# Side-chain replacements in a nanobody against a FeoA-like protein

The target was the ferrous iron transporter FeoA-like domain-containing protein from Chloroflexota.

Target sequence: MIPVAVMNLSMAASGEKVRMVSIQGGHELRKRLADLGLNIGEEVYVIQVACDGPMLLGVKDSRLAIGRGMAHKIMVEPA

Starting nanobody, numbered sequentially rather than by an antibody scheme: EVKLVESGGGLVQPGGSLRLSCAASGFTFSNYLMGWYRQTPGKQRDLVADILNGGNIKYGDSVKGRFTISRDNTKNTVYLQMNSLKPEDTAVYYCARIDVTSSGLRPYWGQGTQVTVSS

Predicted complex (target, then binder):
Amino acid sequence: MIPVAVMNLSMAASGEKVRMVSIQGGHELRKRLADLGLNIGEEVYVIQVACDGPMLLGVKDSRLAIGRGMAHKIMVEPA
Amino acid sequence: EVKLVESGGGLVQPGGSLRLSCAASGFTFSNYLMGWYRQTPGKQRDLVADILNGGNIKYGDSVKGRFTISRDNTKNTVYLQMNSLKPEDTAVYYCARIDVTSSGLRPYWGQGTQVTVSS
């Protein structure tokens, strides 16, 4: 059962730290995202949320801009 | 405006080397996955290599061990060092900013630079 606090990454605000719960998508996409640091169970820091642009994430020592559509497919929980 | 300008292509003999450069502007370079693709006439563009700030690198199987991708975030530049070139490497090489979208990794292309490996 998914906890009530689980939300789409796209709903997270700048400054929030969240933990990856699931990624909706094909195996190849999920594998590539994991290689980039977006792995289930990893903590992600939301650096910037722009009104009409990508989300900027901090993952370990890296930064990665992701599209809002992809952020809708990523479920997170408060970290 | 996103702008990617490739340079460094040319004619080289088999076994030779070339270094490609890509100058990027119009976006925050360090936040994006960057890469090189190549295309021969009549075929789709294939991934040659990509690189994330922080050192995560992927190579296509046919170039691994011969090509080296790097980036310089202070110069907003991506490089491709191509060694031990083969005639099969002949293609137009495109620099790309690679966007992470709901449908996968989506490249935004530069204009391309021709590499010709001919004996």

Every structure and every effect on binding described here was predicted by computer, not measured.

Mutant 1. Gly104Ile put a branched side chain into the binder's CDR3 loop, where glycine had only grazed the target's Leu29. All told, this mutant was predicted to bind far more weakly than the starting design, which remained the incumbent, or best design so far. No reliable bound arrangement emerged, so crowding by isoleucine was only a possible explanation.

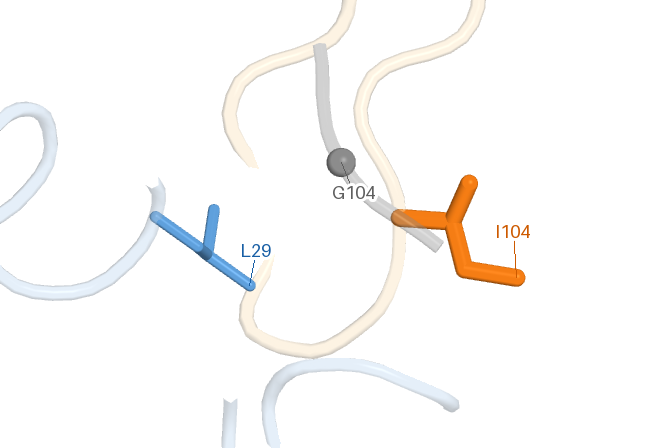
Gly104Ile beside target Leu29, overlaid on the incumbent's pose, with the old residue gray, the new one orange and target residues blue. Throughout, dashed lines are the polar contacts of just the one model drawn; some don't hold up in repeat predictions, and the text doesn't count them.

Mutant 2. Asn31Ser shortened a CDR1 residue that lay against target Leu56 and shared a backbone-to-backbone hydrogen bond with target Ala65. Following this replacement, the modelled complex was much less stable. The binder could not be placed with confidence, but serine may have been too short to cover Leu56.

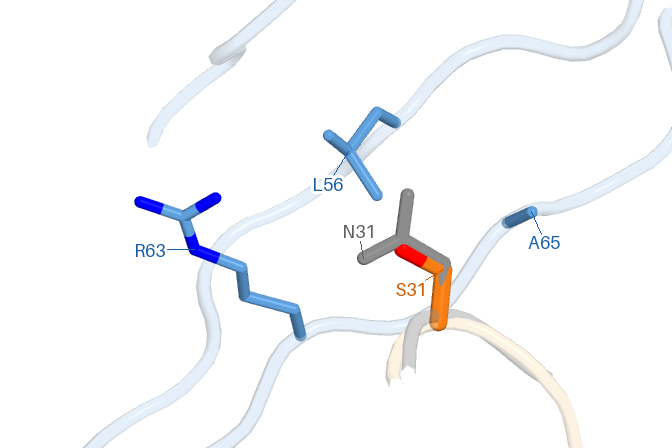
Asn31Ser overlaid on the incumbent's pose, with target Leu56, Arg63 and Ala65.

Mutant 3. Leu33Ile moved the branch point of a CDR1 side chain that rested on Leu36, in a target helix. When introduced into this binder, it severely impaired predicted binding. Its contacts could not be assigned reliably. Since both isomers are hydrophobic, the loss suggested that shape mattered here.

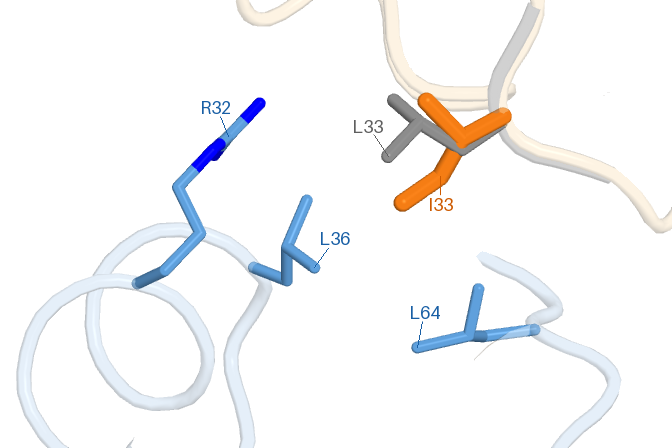
Leu33Ile overlaid on the incumbent's pose, with target Arg32, Leu36 and Leu64.

Mutant 4. Tyr32Trp enlarged the CDR1 aromatic ring that sat against Ala65, in a target strand. In this mutant, the computed association was weaker than in the incumbent. The bound position was uncertain, though tryptophan's double ring may have fitted poorly where tyrosine's single ring had lain.

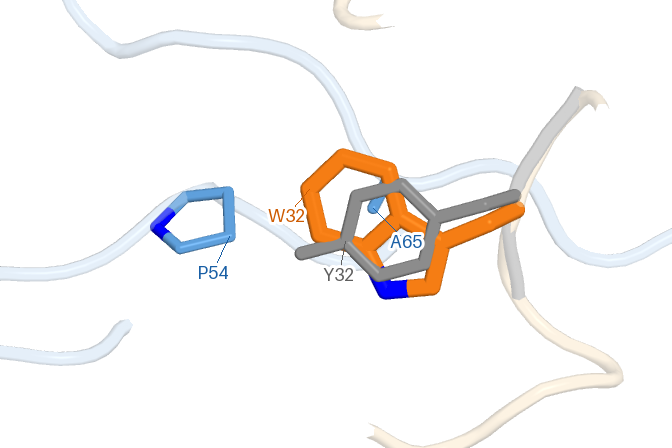
Tyr32Trp with target Pro54 and Ala65.

Mutant 5. Ser102Asp added a negative charge in CDR3, where serine touched target Gly69 and Lys73 and made a backbone hydrogen bond to that lysine. The predicted verdict was improved binding, and the mutant became the incumbent. Aspartate kept the same contacts, so they did not explain the gain. Attraction to the positive Lys73 was plausible, although no salt bridge appeared.

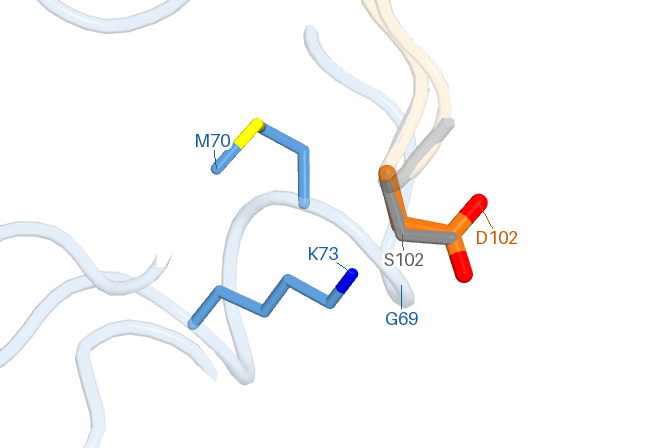
Ser102Asp with target Gly69, Met70 and Lys73.

Mutant 6. Asn53Ser trimmed a CDR2 residue whose backbone was hydrogen-bonded to target Ser62. Overall, the mutant was expected to bind more strongly, and the replacement was carried forward with Ser102Asp. Ser53 bonded instead to the backbone of target Arg63, while the binder's Lys58 gained a salt bridge with target Asp35. The smaller side chain may have let CDR2 settle more favorably.

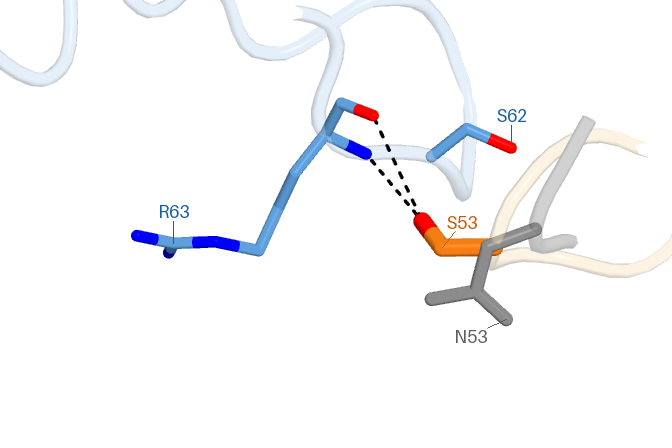
Asn53Ser with target Ser62 and Arg63.

Mutant 7. Asp50Gln put a neutral amide in place of a CDR2 carboxylate that formed a salt bridge with target Arg32. After this replacement, the predicted complex was more stable, making the mutant the new incumbent. Gln50 only brushed target Asp35 and Leu36, but the binder's Lys58 now also packed against Asp35. Removing a negative charge near that acidic residue may have outweighed the lost salt bridge.

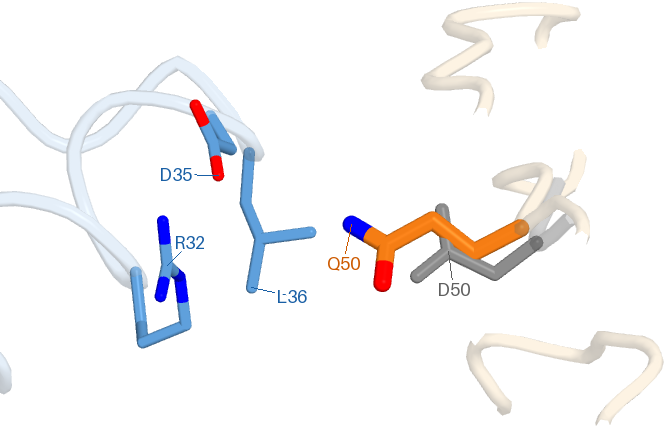
Asp50Gln with target Arg32, Asp35 and Leu36.

Mutant 8. Asn31Gly removed the side chain from a CDR1 residue that by now hydrogen-bonded to target Arg63, besides its contacts with Leu56 and Ala65. Introduced into the incumbent, it greatly impaired computed binding. No dependable complex resulted. Glycine could offer no side chain to Leu56 or Arg63, and may also have loosened the loop.

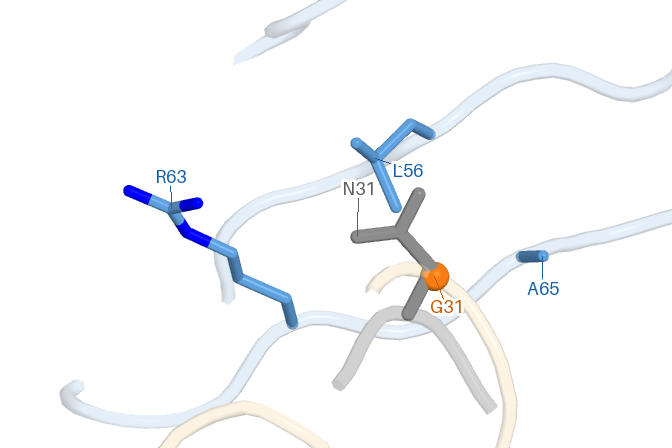
Asn31Gly with target Leu56, Arg63 and Ala65.

Mutant 9. Gly54Asp added an acidic side chain in CDR2, where the glycine backbone hydrogen-bonded to target Ser62. In this mutant, predicted binding was far weaker than in the incumbent. Aspartate kept that bond, added another to Ser62, and pressed against target Asp61 and Ser62. These extra contacts did not account for the loss, which perhaps reflected the strain of fitting a side chain there.

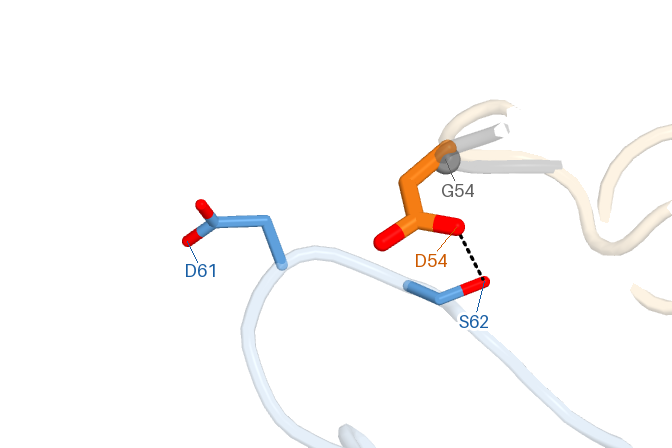
Gly54Asp with target Asp61 and Ser62.

Mutant 10. Gly54Pro put a rigid ring in place of the same glycine, the backbone partner of target Ser62. The computed verdict was reduced binding. Proline made no lasting target contact, and the binder's Leu52 left target Leu36. Binder Ser53 switched its hydrogen bond from the Arg63 backbone to Ser62, and binder Asn56 gained one to the Leu36 backbone. Proline had probably reshaped the loop.

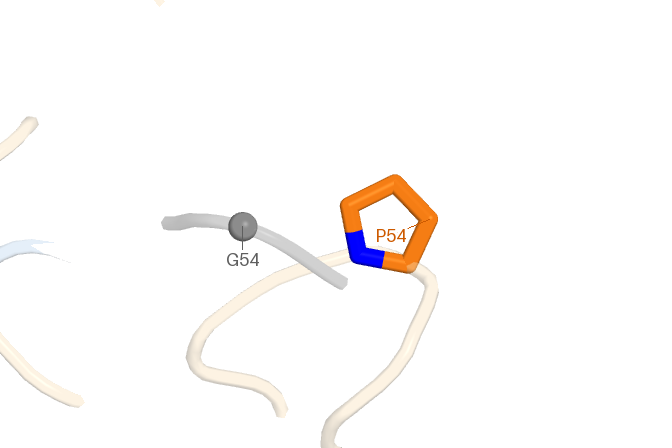
Gly54Pro, with the incumbent overlaid on the mutant's pose and no target residue close enough to draw.

Mutant 11. Asn31Thr exchanged the CDR1 amide, which reached target Leu56 and Arg63, for a shorter, branched alcohol. Taken as a whole, the mutant was predicted to bind much more weakly. Threonine retained the Leu56 packing and the backbone bond with target Ala65, but lacked the hydrogen bond to Arg63, which likely contributed to the loss.

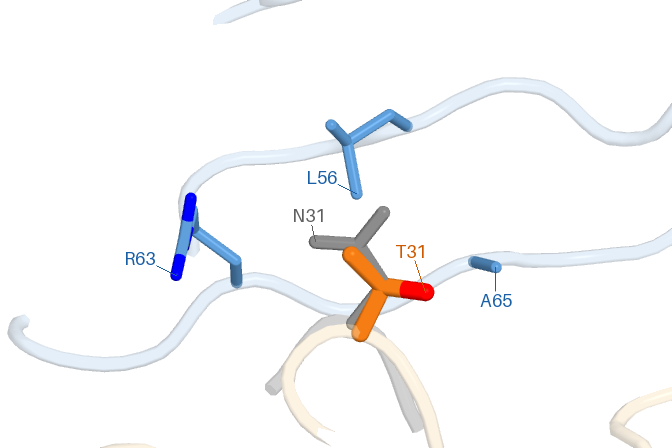
Asn31Thr with target Leu56, Arg63 and Ala65.

Mutant 12. Gly55Ser added a small polar side chain to a CDR2 residue that only skimmed target Ser62. Following the replacement, the modelled complex was less stable. Serine found no consistent partner, and the binder's Leu52, Ser53 and Asn56 changed contacts just as with Gly54Pro. Binder Gly54 also lost its bond to Ser62, suggesting that Gly55 mattered by shaping the loop for its neighbors.

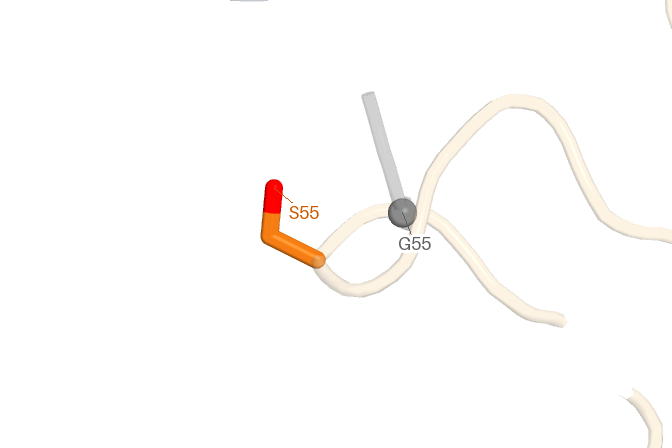
Gly55Ser, with no target residue near enough to draw.

Mutant 13. Leu52Ser put a small polar residue in place of the CDR2 leucine lying against target Leu36 and Ser62. In this binder, the replacement sharply impaired predicted binding. No trustworthy placement was obtained, but the likely cost was lost hydrophobic contact with Leu36, which serine is poorly suited to shield from water.

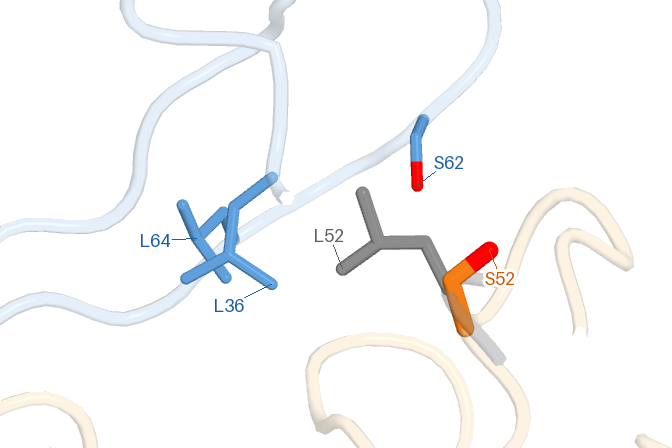
Leu52Ser with target Leu36, Ser62 and Leu64.

Mutant 14. Leu33Phe brought an aromatic ring to the CDR1 position that met target Leu36. In this mutant, the computed hold on the target was far weaker than in the incumbent. The bound geometry remained unresolved. Together with Leu33Ile, this suggested a site that needed leucine's size and shape as well as its hydrophobicity.

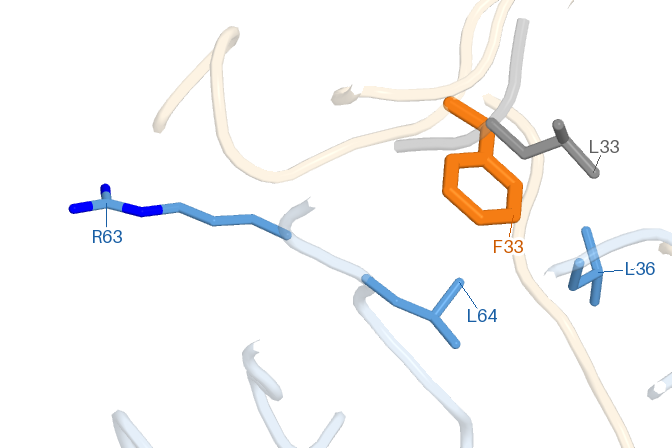
Leu33Phe with target Leu36, Arg63 and Leu64.

Mutant 15. Gly54Leu placed a hydrophobic side chain on the CDR2 residue whose backbone bonded to target Ser62. The predicted verdict was greatly reduced binding. Leucine kept that bond and touched target Asp61, while binder Asn56 gained packing against target Leu36 and a hydrogen bond to its backbone. Again, the contacts did not explain the result. With neutral leucine and acidic aspartate both faring so poorly, a need for glycine seemed likelier than charge repulsion from Asp61 alone.

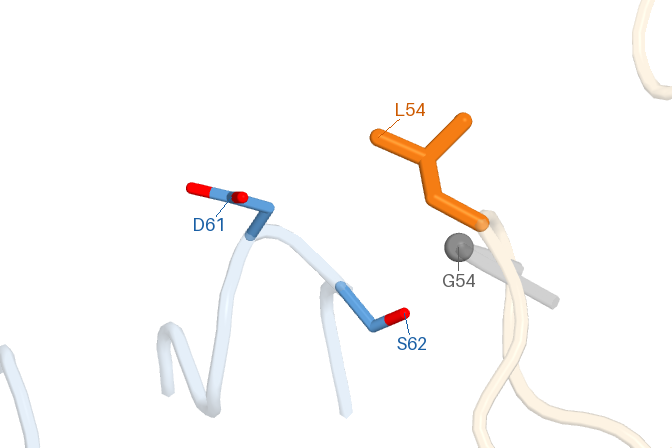
Gly54Leu with target Asp61 and Ser62.

Mutant 16. Asn56Lys introduced a long, positive side chain in CDR2, where asparagine lightly touched target Asp35 and Leu36. All told, the mutant was expected to bind about as well as the incumbent, which was retained. Lysine leaned on Leu36 but formed no salt bridge with Asp35, perhaps explaining why the charge brought no clear benefit.

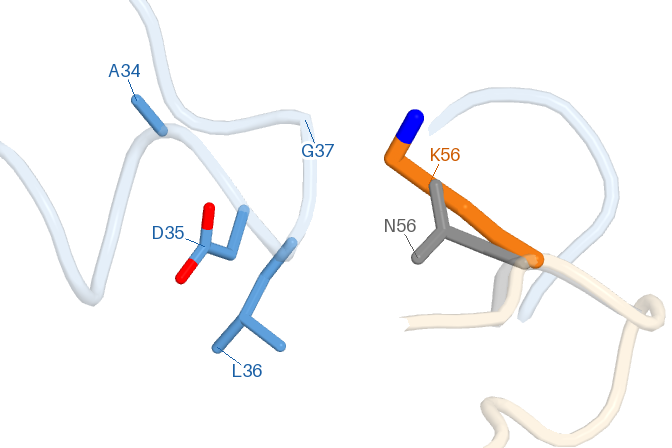
Asn56Lys with target Ala34, Asp35, Leu36 and Gly37.

Mutant 17. Asn31Ile put a hydrophobic residue where the CDR1 asparagine touched target Leu56 and hydrogen-bonded to Arg63 and Ala65. Following this replacement, the predicted complex was less stable. Isoleucine kept the Leu56 contact and the Ala65 backbone bond and added packing against Ala65, but lost the bond to Arg63. Its larger nonpolar surface may have made it less costly than serine, glycine or threonine.

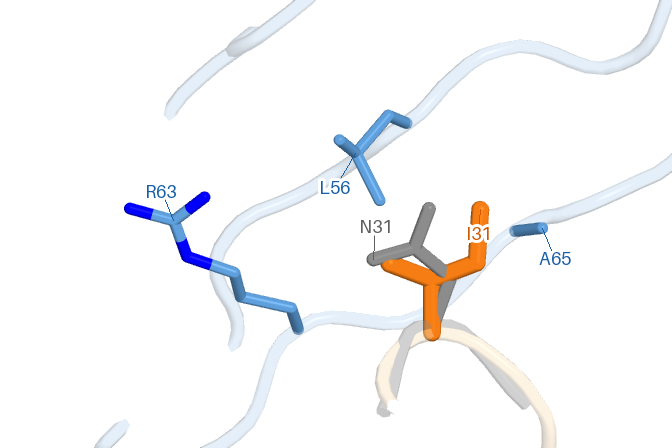
Asn31Ile with target Leu56, Arg63 and Ala65.

The best design overall was mutant 7, which carried Asp50Gln, Asn53Ser and Ser102Asp. It was predicted to bind far better than the starting nanobody, with a confidently modelled interface.

Final sequence: EVKLVESGGGLVQPGGSLRLSCAASGFTFSNYLMGWYRQTPGKQRDLVAQILSGGNIKYGDSVKGRFTISRDNTKNTVYLQMNSLKPEDTAVYYCARIDVTDSGLRPYWGQGTQVTVSS

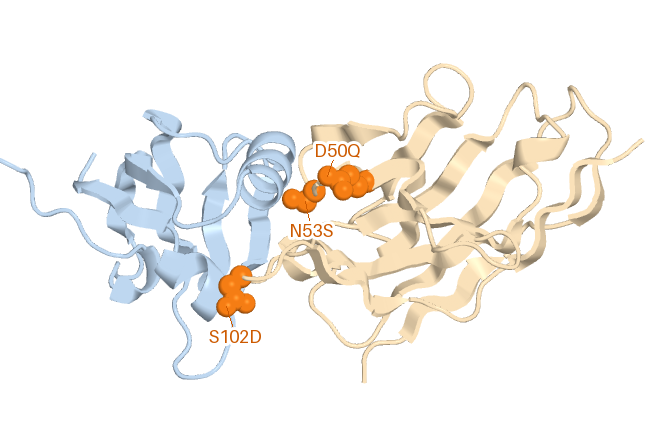
The whole final complex, with the target pale blue, the binder pale orange and the side chains that differ from the start as orange spheres.

Against this target, the predictions favored leucines at binder positions 33 and 52 to cover the target's helical Leu36. Along the target's strands, they favored Asn31 against Leu56, Arg63 and Ala65, Tyr32 on Ala65, and a small, polar Ser53 bonded to the Arg63 backbone. They also preferred an acidic residue at position 102, beside target Lys73, and neutral glutamine over aspartate at position 50, even at the price of a salt bridge. Position 56 accepted asparagine or lysine.

The binder's Lys58 paired with target Asp35, though it lay near the like-charged Arg32. Its Val100 met target Leu64, Ile66 and the Gly67 backbone, and its Leu105 rested on target Arg32. These positions were never varied, so their preferences remained untested.

The predictions argued against reshaping or shrinking the leucines at 33 and 52, enlarging Tyr32, giving up the amide at 31, or replacing the glycines at 54, 55 and 104. At position 54 especially, they favored glycine even over side chains that touched more of the target.